# Fitting a minibinder to a dehydrogenase strand and its flanking helices

The surface this binder covers is a largely hydrophobic strand, flanked by helices and bordered by polar and charged residues. It belongs to an Aspergillus short-chain dehydrogenase/reductase (SDR), and the sequence shown may be one domain of that protein.

Target: MACKVTGTAFITGAASGIGKATALKFAEQGITSLALVDVNLAQLEGTRDELRNTFPHIETEIMQVDVTNEASVNEAIKKTVTRFGRIDIAVNSAGISGIPTKTHELSLQEWQKVIDINQTGLWLCQRGVIQQMLTQEWVS

Starting binder, 79 residues: SEEDRRQQLGLNLRLVDPEDVDDDDFKDPDMVVLVVDIDKNKGFSKEEIREKFPKILEDAVKLAGVNDKPKVLVEEIPN

Co-folded model of the target and the binder:
Amino acid sequence: MACKVTGTAFITGAASGIGKATALKFAEQGITSLALVDVNLAQLEGTRDELRNTFPHIETEIMQVDVTNEASVNEAIKKTVTRFGRIDIAVNSAGISGIPTKTHELSLQEWQKVIDINQTGLWLCQRGVIQQMLTQEWVS
Amino acid sequence: SEEDRRQQLGLNLRLVDPEDVDDDDFKDPDMVVLVVDIDKNKGFSKEEIREKFPKILEDAVKLAGVNDKPKVLVEEIPN
């Protein structure tokens, strides 16, 4: 069953894991504009190439960004809007790919540190995208 | 319920209205947050979001190898 999804998606963590898989599935469902964000540029280029090879009409913008850096996150959102006009969908799969193999053996304090570091990027991306989307609704 | 069906599939997905999102939800390292702009002229209806997007994310989790079990929050920007 074809489930058409259109517009522009902004996807963090897009070089691997859930973020890459989500980008591929949105493209499969018909999305035409993908802004792909990750710290690993080489792997991000791989995601872009796979998307282009599989979906010939896909438009991608890849951006190497450390999502814990607020200015870089805001710049990536601005580049996305400049290229594609708006953001309709944001998938914020922030944090590092994979949790340390002994996560269940971590102390509560060590666990809190991992959570705090990983969530800064998610929070910054979430806040930036919501602010952009609200601007789109109020200006339009 | 839709939440129960997703948990039965081994996926940790939760659909919430923006008002129901707790700040502590962002502290989960396995969290994937989906934000969708609802625009009557270009956007998605609430029914489309709640029907289509969980299936897309479930398929993405399967493609990624299911070693990650994300909690998914869906926030809808109201028009």

All structures and binding effects here are computed estimates that only experiments could confirm.

At the start, the binder's first strand runs along the target's, with backbone hydrogen bonds to target Asp88, Ala90 and Asn92. The binder's third helix covers the target helix carrying Ile18, Ala21, Lys25 and Phe26. Each trial edits the working design, meaning the best so far, and is compared with it.

## The rim of the interface

Problem 1. Does changing binder loop residue Ile38 to Arg raise predicted binding?

Solution. It does, and the edit is kept. Ile38 only grazes the target's Glu137, and Arg38 has no steady partner. Binder Pro78 now meets Glu137, while binder Phe26, Asp37 and Phe44 lose some packing. A polar residue may suit this exposed spot, but no direct contact explains the gain.

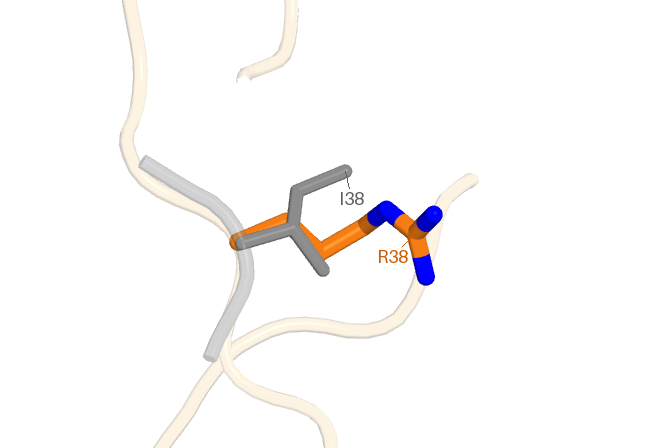
Ile38 to Arg, with no target residue near enough to draw; close-ups show old side chains in gray, new ones in orange and target residues in blue. Only one of the repeated predictions is pictured each time, with dashes for its possible hydrogen bonds; the text follows the consensus of the predictions, so the two can differ.

Problem 2. The binder takes Asp59 to Ala in its third helix and Glu75 to Arg in its second strand. Is the predicted effect on affinity enhancing, neutral or detrimental?

Solution. Strongly detrimental. Asp59 lies against the target's Lys25, Glu75 brushes target Gln126 and Ile130, and the variant cannot be placed reliably. Losing an acid beside a lysine could matter, as could the charge reversal, but the trial cannot separate them.

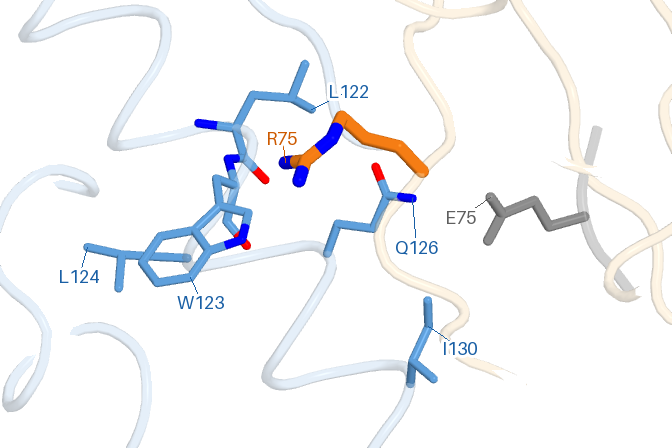
Glu75 to Arg, superimposed, with target Leu122, Gln126 and Ile130.

Problem 3. Is a binder with Ala64 to Phe in the third helix and Pro78 to His near the C-terminus predicted to outperform the working design?

Solution. No, it badly underperforms, with no dependable binding arrangement. Ala64 sits against target Gly17 and Ile18, where a phenyl ring probably lacks room. Replacing Pro78, which rests on target Glu137, may also contribute.

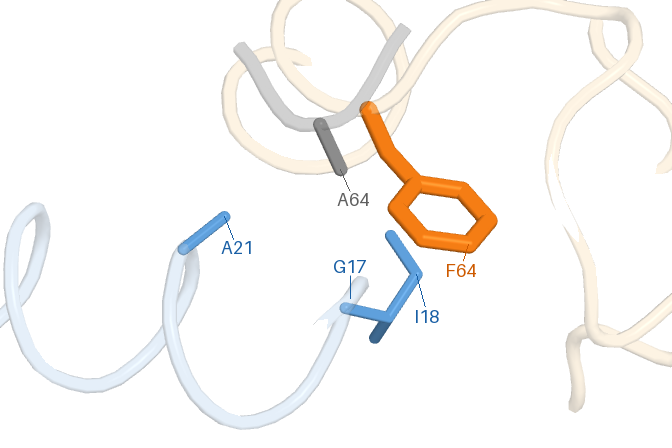
Ala64 to Phe, with target Gly17, Ile18 and Ala21.

## The first strand and its surroundings

Problem 4. Does Val32 to Leu, in the binder's first strand, raise predicted binding?

Solution. It doesn't; it lowers it sharply. Val32 only skims target Val91, Asn92 and Ser93, yet with leucine the complex becomes uncertain. Valine branches at its beta carbon and favors strands, so it may support the backbone pairing better than the longer leucine.

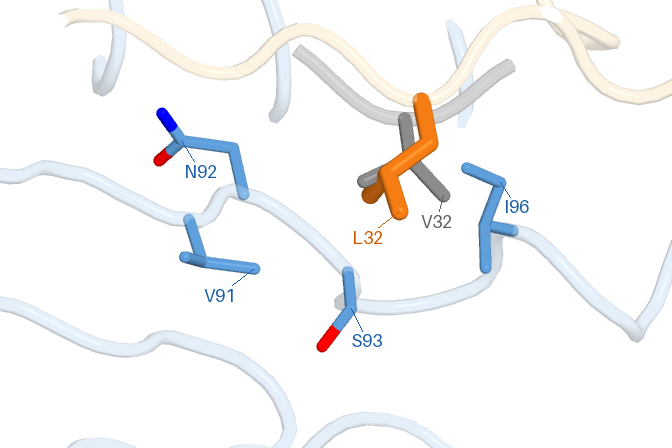
Val32 to Leu, with target Val91, Asn92, Ser93 and Ile96.

Problem 5. How would you classify the predicted effect of Lys27 to Ala, in the binder's second helix, together with Val32 to Leu?

Solution. Strongly detrimental, with no trustworthy placement. Alanine removes the side chain that leans on target Gln119. Leu32 alone is already about as damaging, however, so we learn little about Lys27.

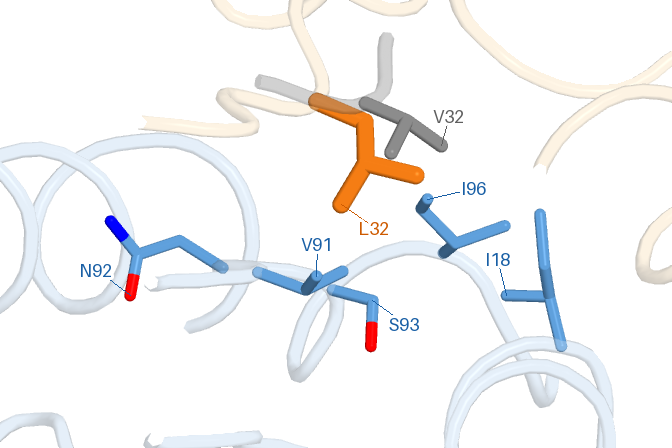
Val32 to Leu, with target Ile18, Val91, Asn92 and Ser93.

Problem 6. Is Met31 to Ile, just before the binder's first strand, plus Leu63 to Lys in its third helix expected to outperform the working design?

Solution. No, it falls far behind and finds no settled position. Met31 shares a backbone hydrogen bond with target Ala94, and Leu63 covers target Ala21, Leu24 and Lys25. Isoleucine might distort the loop, or lysine might bring an unwelcome positive charge beside Lys25.

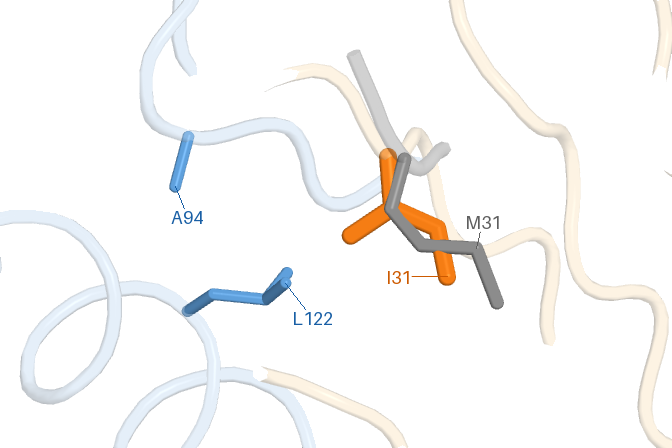
Met31 to Ile, with target Ala94 and Leu122.

## The third helix and the strand pairing

Problem 7. Does Lys46 to Leu, in the binder's third helix, raise predicted binding?

Solution. It doesn't; it lowers it. Neither side chain steadily touches the target. Binder Phe26, Lys42 and Phe44 gain contacts, while Pro78 leaves target Glu137. These shifts offer no clear explanation, though an exposed position may prefer a charged residue.

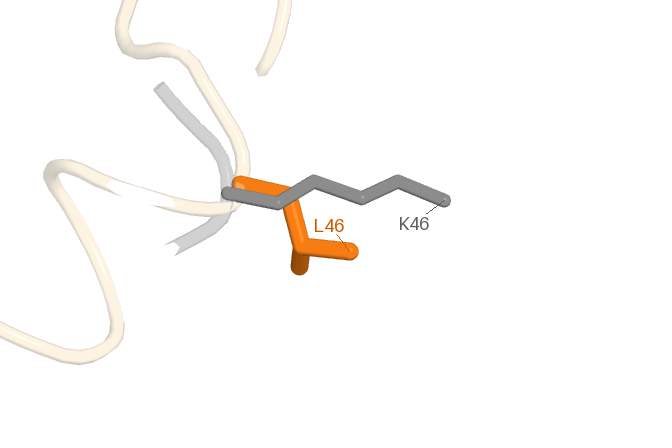
Lys46 to Leu, with no target residue near enough to draw.

Problem 8. Is Val33 to Thr, in the binder's first strand, predicted to be enhancing, neutral or detrimental?

Solution. Detrimental. Val33 pairs its backbone with target Asn92 and nestles against target Leu122 and Gln126. Threonine keeps the pairing and the Leu122 contact, and adds hydrogen bonds to Asn92 and Gln126. These perhaps fail to repay the cost of taking a hydroxyl out of water.

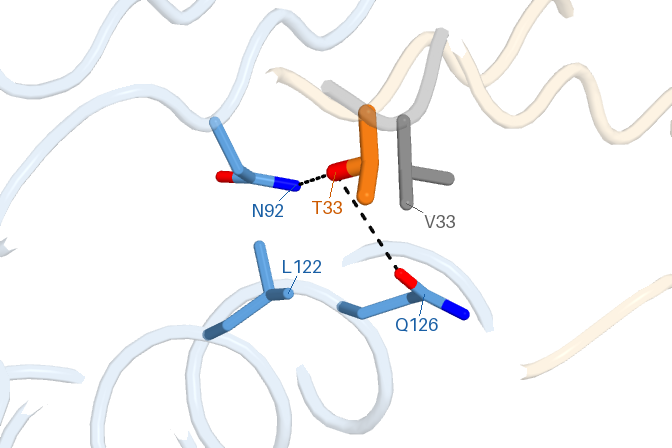
Val33 to Thr, with target Asn92, Leu122 and Gln126.

Problem 9. Is Ile56 to Leu, in the binder's third helix, predicted to outperform the working design?

Solution. No, it does much worse. Ile56 fits against target Lys25, Phe26 and Gln29, whereas the leucine variant has no reliable docking. The two residues are isomers, so the position of the branch probably matters more than hydrophobicity.

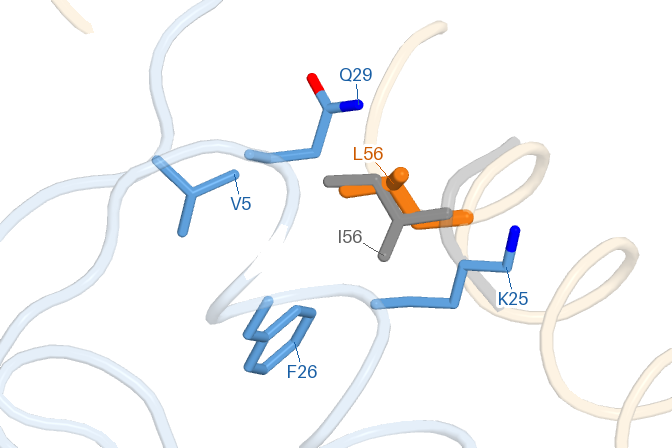
Ile56 to Leu, with target Val5, Lys25, Phe26 and Gln29.

Problem 10. Does Val33 to Ile, in the binder's first strand, raise predicted binding?

Solution. It doesn't; it lowers it. Isoleucine keeps valine's contacts with target Asn92, Leu122 and Gln126. Binder Pro18 and Phe26 gain contacts, and Pro78 loses one. The contacts leave the drop unexplained, but together with the threonine result it suggests a site suited to valine's size and nonpolar surface.

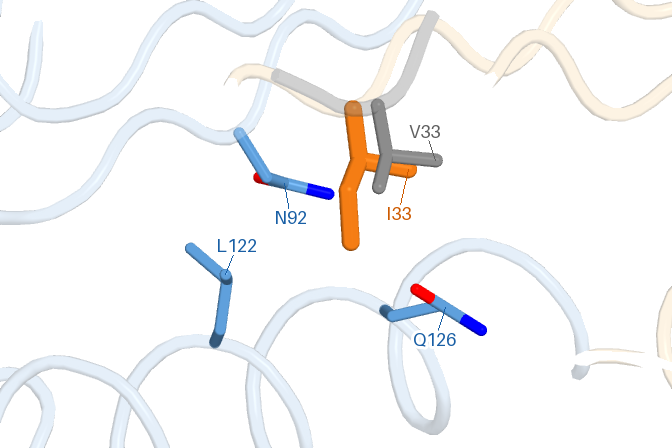
Val33 to Ile, with target Asn92, Leu122 and Gln126.

## Loops and the packing beside the strand

Problem 11. How would you classify the predicted effect of changing binder loop residue Arg14 to Gln?

Solution. Enhancing, and Gln14 joins the working design. Neither residue holds a contact with the target, so the benefit is presumably indirect. Elsewhere, binder Lys27 reaches target Ile115, binder Phe44 regains target Ile89, and binder Pro70 meets target Ile18.

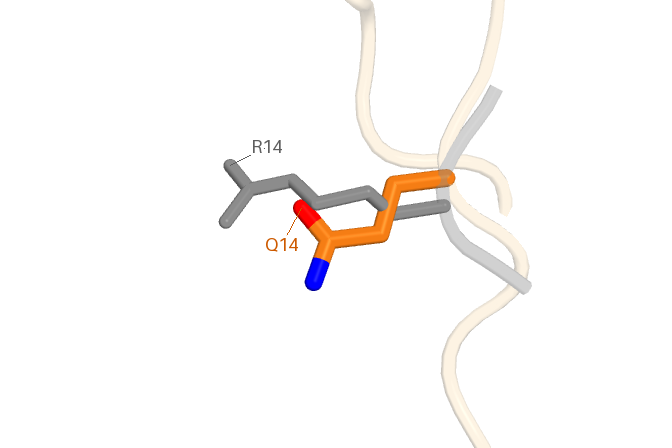
Arg14 to Gln, with no target residue near enough to draw.

Problem 12. Is Leu34 to Val in the binder's first strand, with Leu63 to Val in its third helix, predicted to outperform the working design?

Solution. Yes, it outperforms, and both edits carry forward. Leu34 only brushes target Phe26 and Ile89 through Val91, whereas Val34 sits firmly on Val91. Val63 retains target Ala21 but gives up Leu24 and Lys25. Binder Val36 and Val61 settle onto target Ile89 and Ile18 respectively, while binder Ile56 and Glu75 each lose a contact. Smaller side chains may allow a closer fit, though the credit cannot be divided.

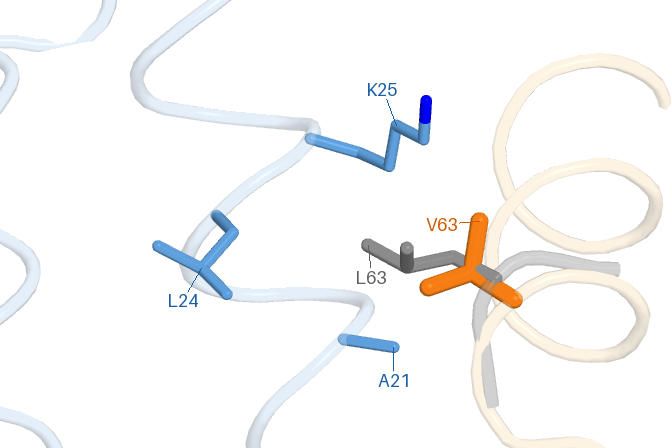
Leu63 to Val, with target Ala21, Leu24 and Lys25.

Problem 13. Do Pro29 to Leu, in a binder loop, and Phe53 to Met, in the third helix, raise predicted binding?

Solution. They don't; they lower it greatly, and the binder shifts. Pro29's backbone bond to target Gly95 gives way to glancing leucine contacts. Phe53 lies on target Phe26 and Ile89, but methionine holds neither. Backbone bonds to target Ala94 and Asn92 also disappear. Losing either proline's rigidity or the aromatic ring could loosen the pairing.

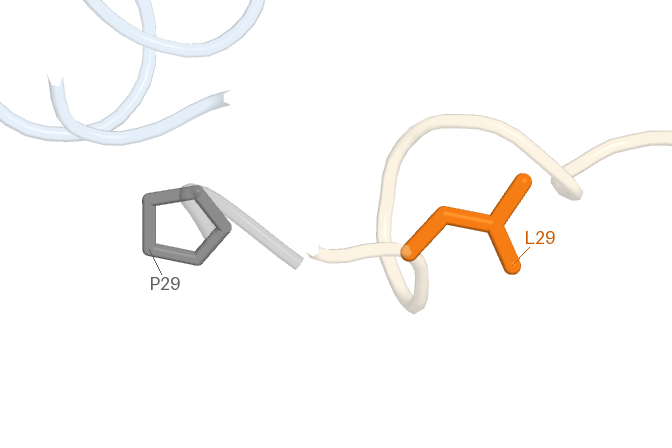
Pro29 to Leu, superimposed, with no target residue near enough to draw.

Problem 14. Are the binder loop edits Arg38 to Tyr and Phe44 to Tyr together predicted to be enhancing, neutral or detrimental?

Solution. Strongly detrimental. Tyr38 loses arginine's faint contact with target Glu137. Phe44 rests on target Lys4 and Val5, while Tyr44 instead hydrogen-bonds to the backbone of Lys4 and Thr6. Binder Val33 also loses target Gln126. Trading packing for polar bonds may be costly, but neither edit is isolated.

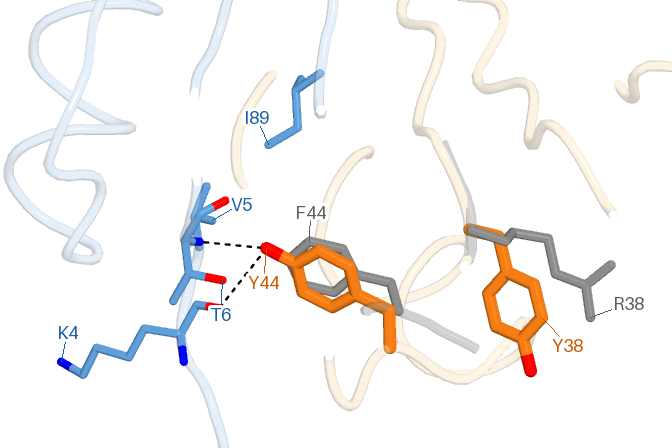
Phe44 to Tyr and Arg38 to Tyr, with target Lys4, Val5, Thr6 and Ile89.

## Where strand and helix meet the target

Problem 15. With Val34 now nearby in the binder's strand, is Val32 to Leu predicted to outperform the working design?

Solution. No, it underperforms by a wide margin. Val32 now touches target Ile18, and leucine again leaves the binder without a credible position. The preference for valine survives the change in surroundings.

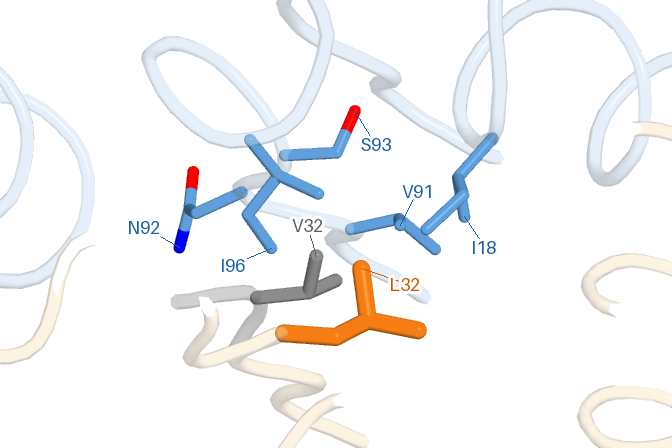
Val32 to Leu, with target Ile18, Val91, Ser93 and Ile96.

Problem 16. Do Val33 to Phe, in the binder's strand, and Pro70 to Arg, in a loop, raise predicted binding?

Solution. They don't; they lower it sharply. Phe33 retains target Asn92, Leu122 and Gln126. Arg70 swaps proline's contact with target Ile18 for a bond to the target's Ser93 backbone. Binder Val66 also leaves Ile18, and Met31 loses its bond to target Ala94. Crowding at position 33 and poorer cover of Ile18 are both plausible causes.

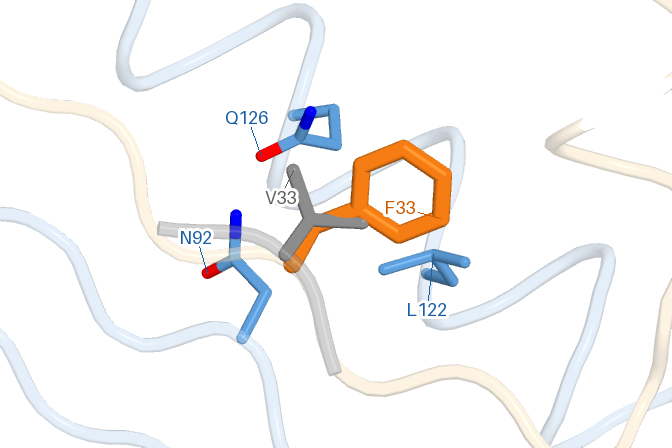
Val33 to Phe, with target Asn92, Leu122 and Gln126.

Problem 17. How would you classify the predicted effect of Arg38 to Gln, in a binder loop, with Ile56 to Val in the third helix?

Solution. Enhancing, and both edits are kept. Gln38, like arginine, only grazes target Glu137. Val56 keeps isoleucine's contact with target Phe26 and exchanges Gln29 for Cys3. Binder Lys52 gains target Lys4, while Val63 leaves target Ala21. Unlike leucine, valine preserves the beta branch, which may explain why it is tolerated, but either edit could supply the gain.

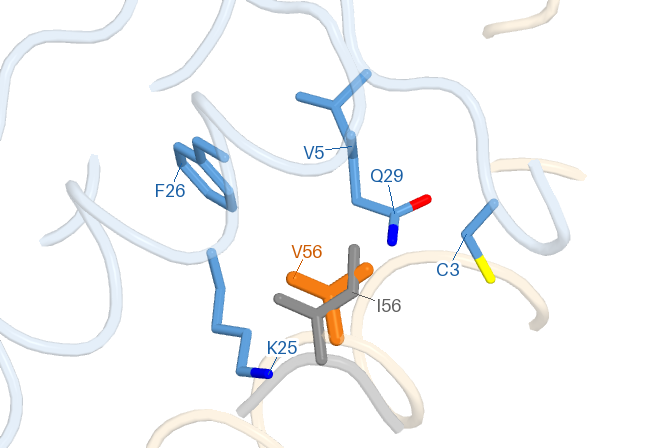
Ile56 to Val, with target Cys3, Val5, Phe26 and Gln29.

Problem 18. Is Asp59 to Phe, in the binder's third helix, predicted to outperform the working design?

Solution. No, it does far worse, and the binder adopts a different position. Asp59 lies against target Lys25, while Phe59 has no lasting partner. This single edit suggests that a small acid suits the lysine's neighborhood, consistent with the earlier pair containing Ala59.

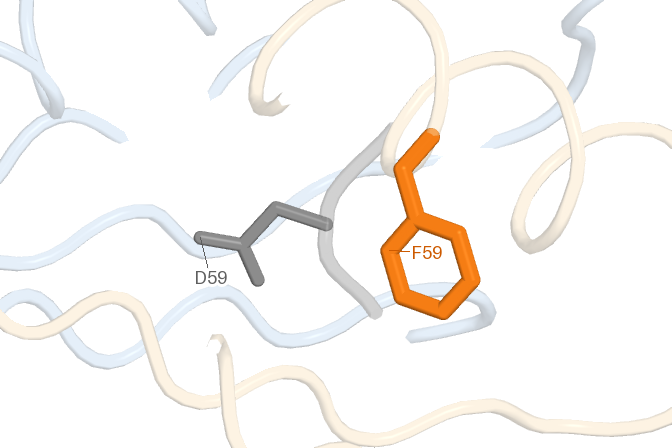
Asp59 to Phe, superimposed, with no target residue near enough to draw.

Problem 19. Do Val32 to Leu and Val34 to Leu, both in the binder's first strand, raise predicted binding?

Solution. They don't; they lower it. Leu32 keeps valine's contacts with target Ile18 and Ser93, so leucine can be accommodated in this setting. Leu34 trades firm contact with target Val91 for a light touch along Ile89 through Val91. Binder Pro70 and Pro78 lose contacts, although Phe26, Lys27 and Val35 gain some. The strand again appears to prefer valine.

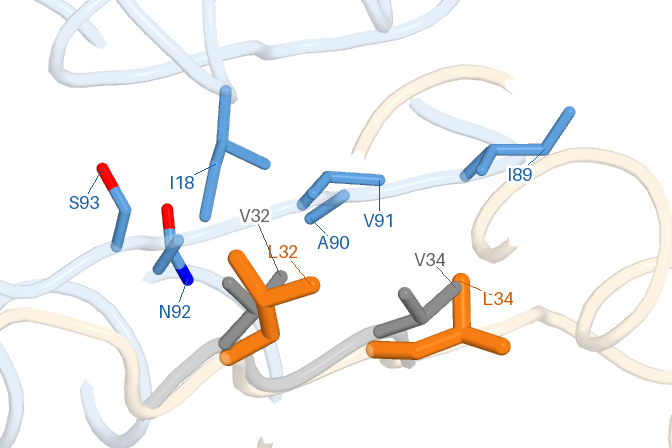
Val32 to Leu and Val34 to Leu, with target Ile18, Ile89, Val91 and Ser93.

## The whole interface

The best design overall comes from trial 17. It carries Arg14 to Gln, Leu34 to Val, Ile38 to Gln, Ile56 to Val and Leu63 to Val. It is predicted to bind far better than the start, with a confidently modelled interface.

Final binder: SEEDRRQQLGLNLQLVDPEDVDDDDFKDPDMVVVVVDQDKNKGFSKEEIREKFPKVLEDAVKVAGVNDKPKVLVEEIPN

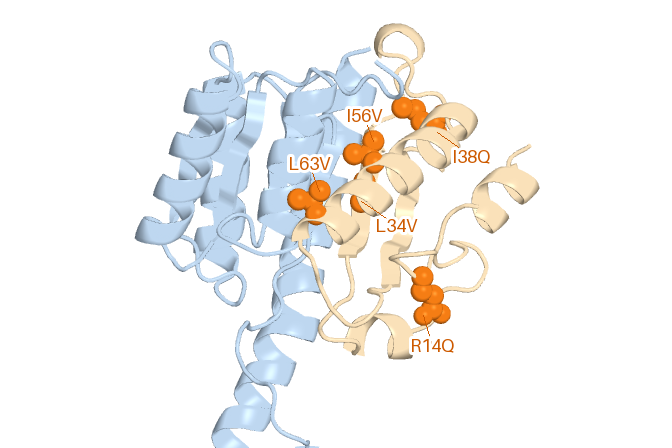
The final complex, with the target in pale blue, the binder in pale orange and side chains that differ from the start as orange spheres.

The predictions favor a binder strand paired with the target's Asp88, Ala90 and Asn92, carrying valines from position 32 through 36. Single edits support valine most directly at 32 and 33. At the strand's end, binder Asp37 forms a salt bridge with target Arg86, and nearby binder Lys42 forms one with target Asp88.

On the binder's helix, the predictions favor beta-branched Val56 against target Cys3 and Phe26, and acidic Asp59 beside target Lys25. The best design also retains binder Phe44 and Phe53 over target Ile89, small Ala60 and Ala64 against the target helix, and Ile77 on target Ile130, Met133 and Leu134, though none is tested alone. At the binder's margins, polar residues fare well at 14, 38 and 46.

The predictions argue against leucine at binder positions 32, 46 and 56, a hydroxyl or extra bulk at 33, and an aromatic ring at 59. Here, compact side chains that preserve the strand pairing are expected to serve better than larger ones or added hydrogen bonds.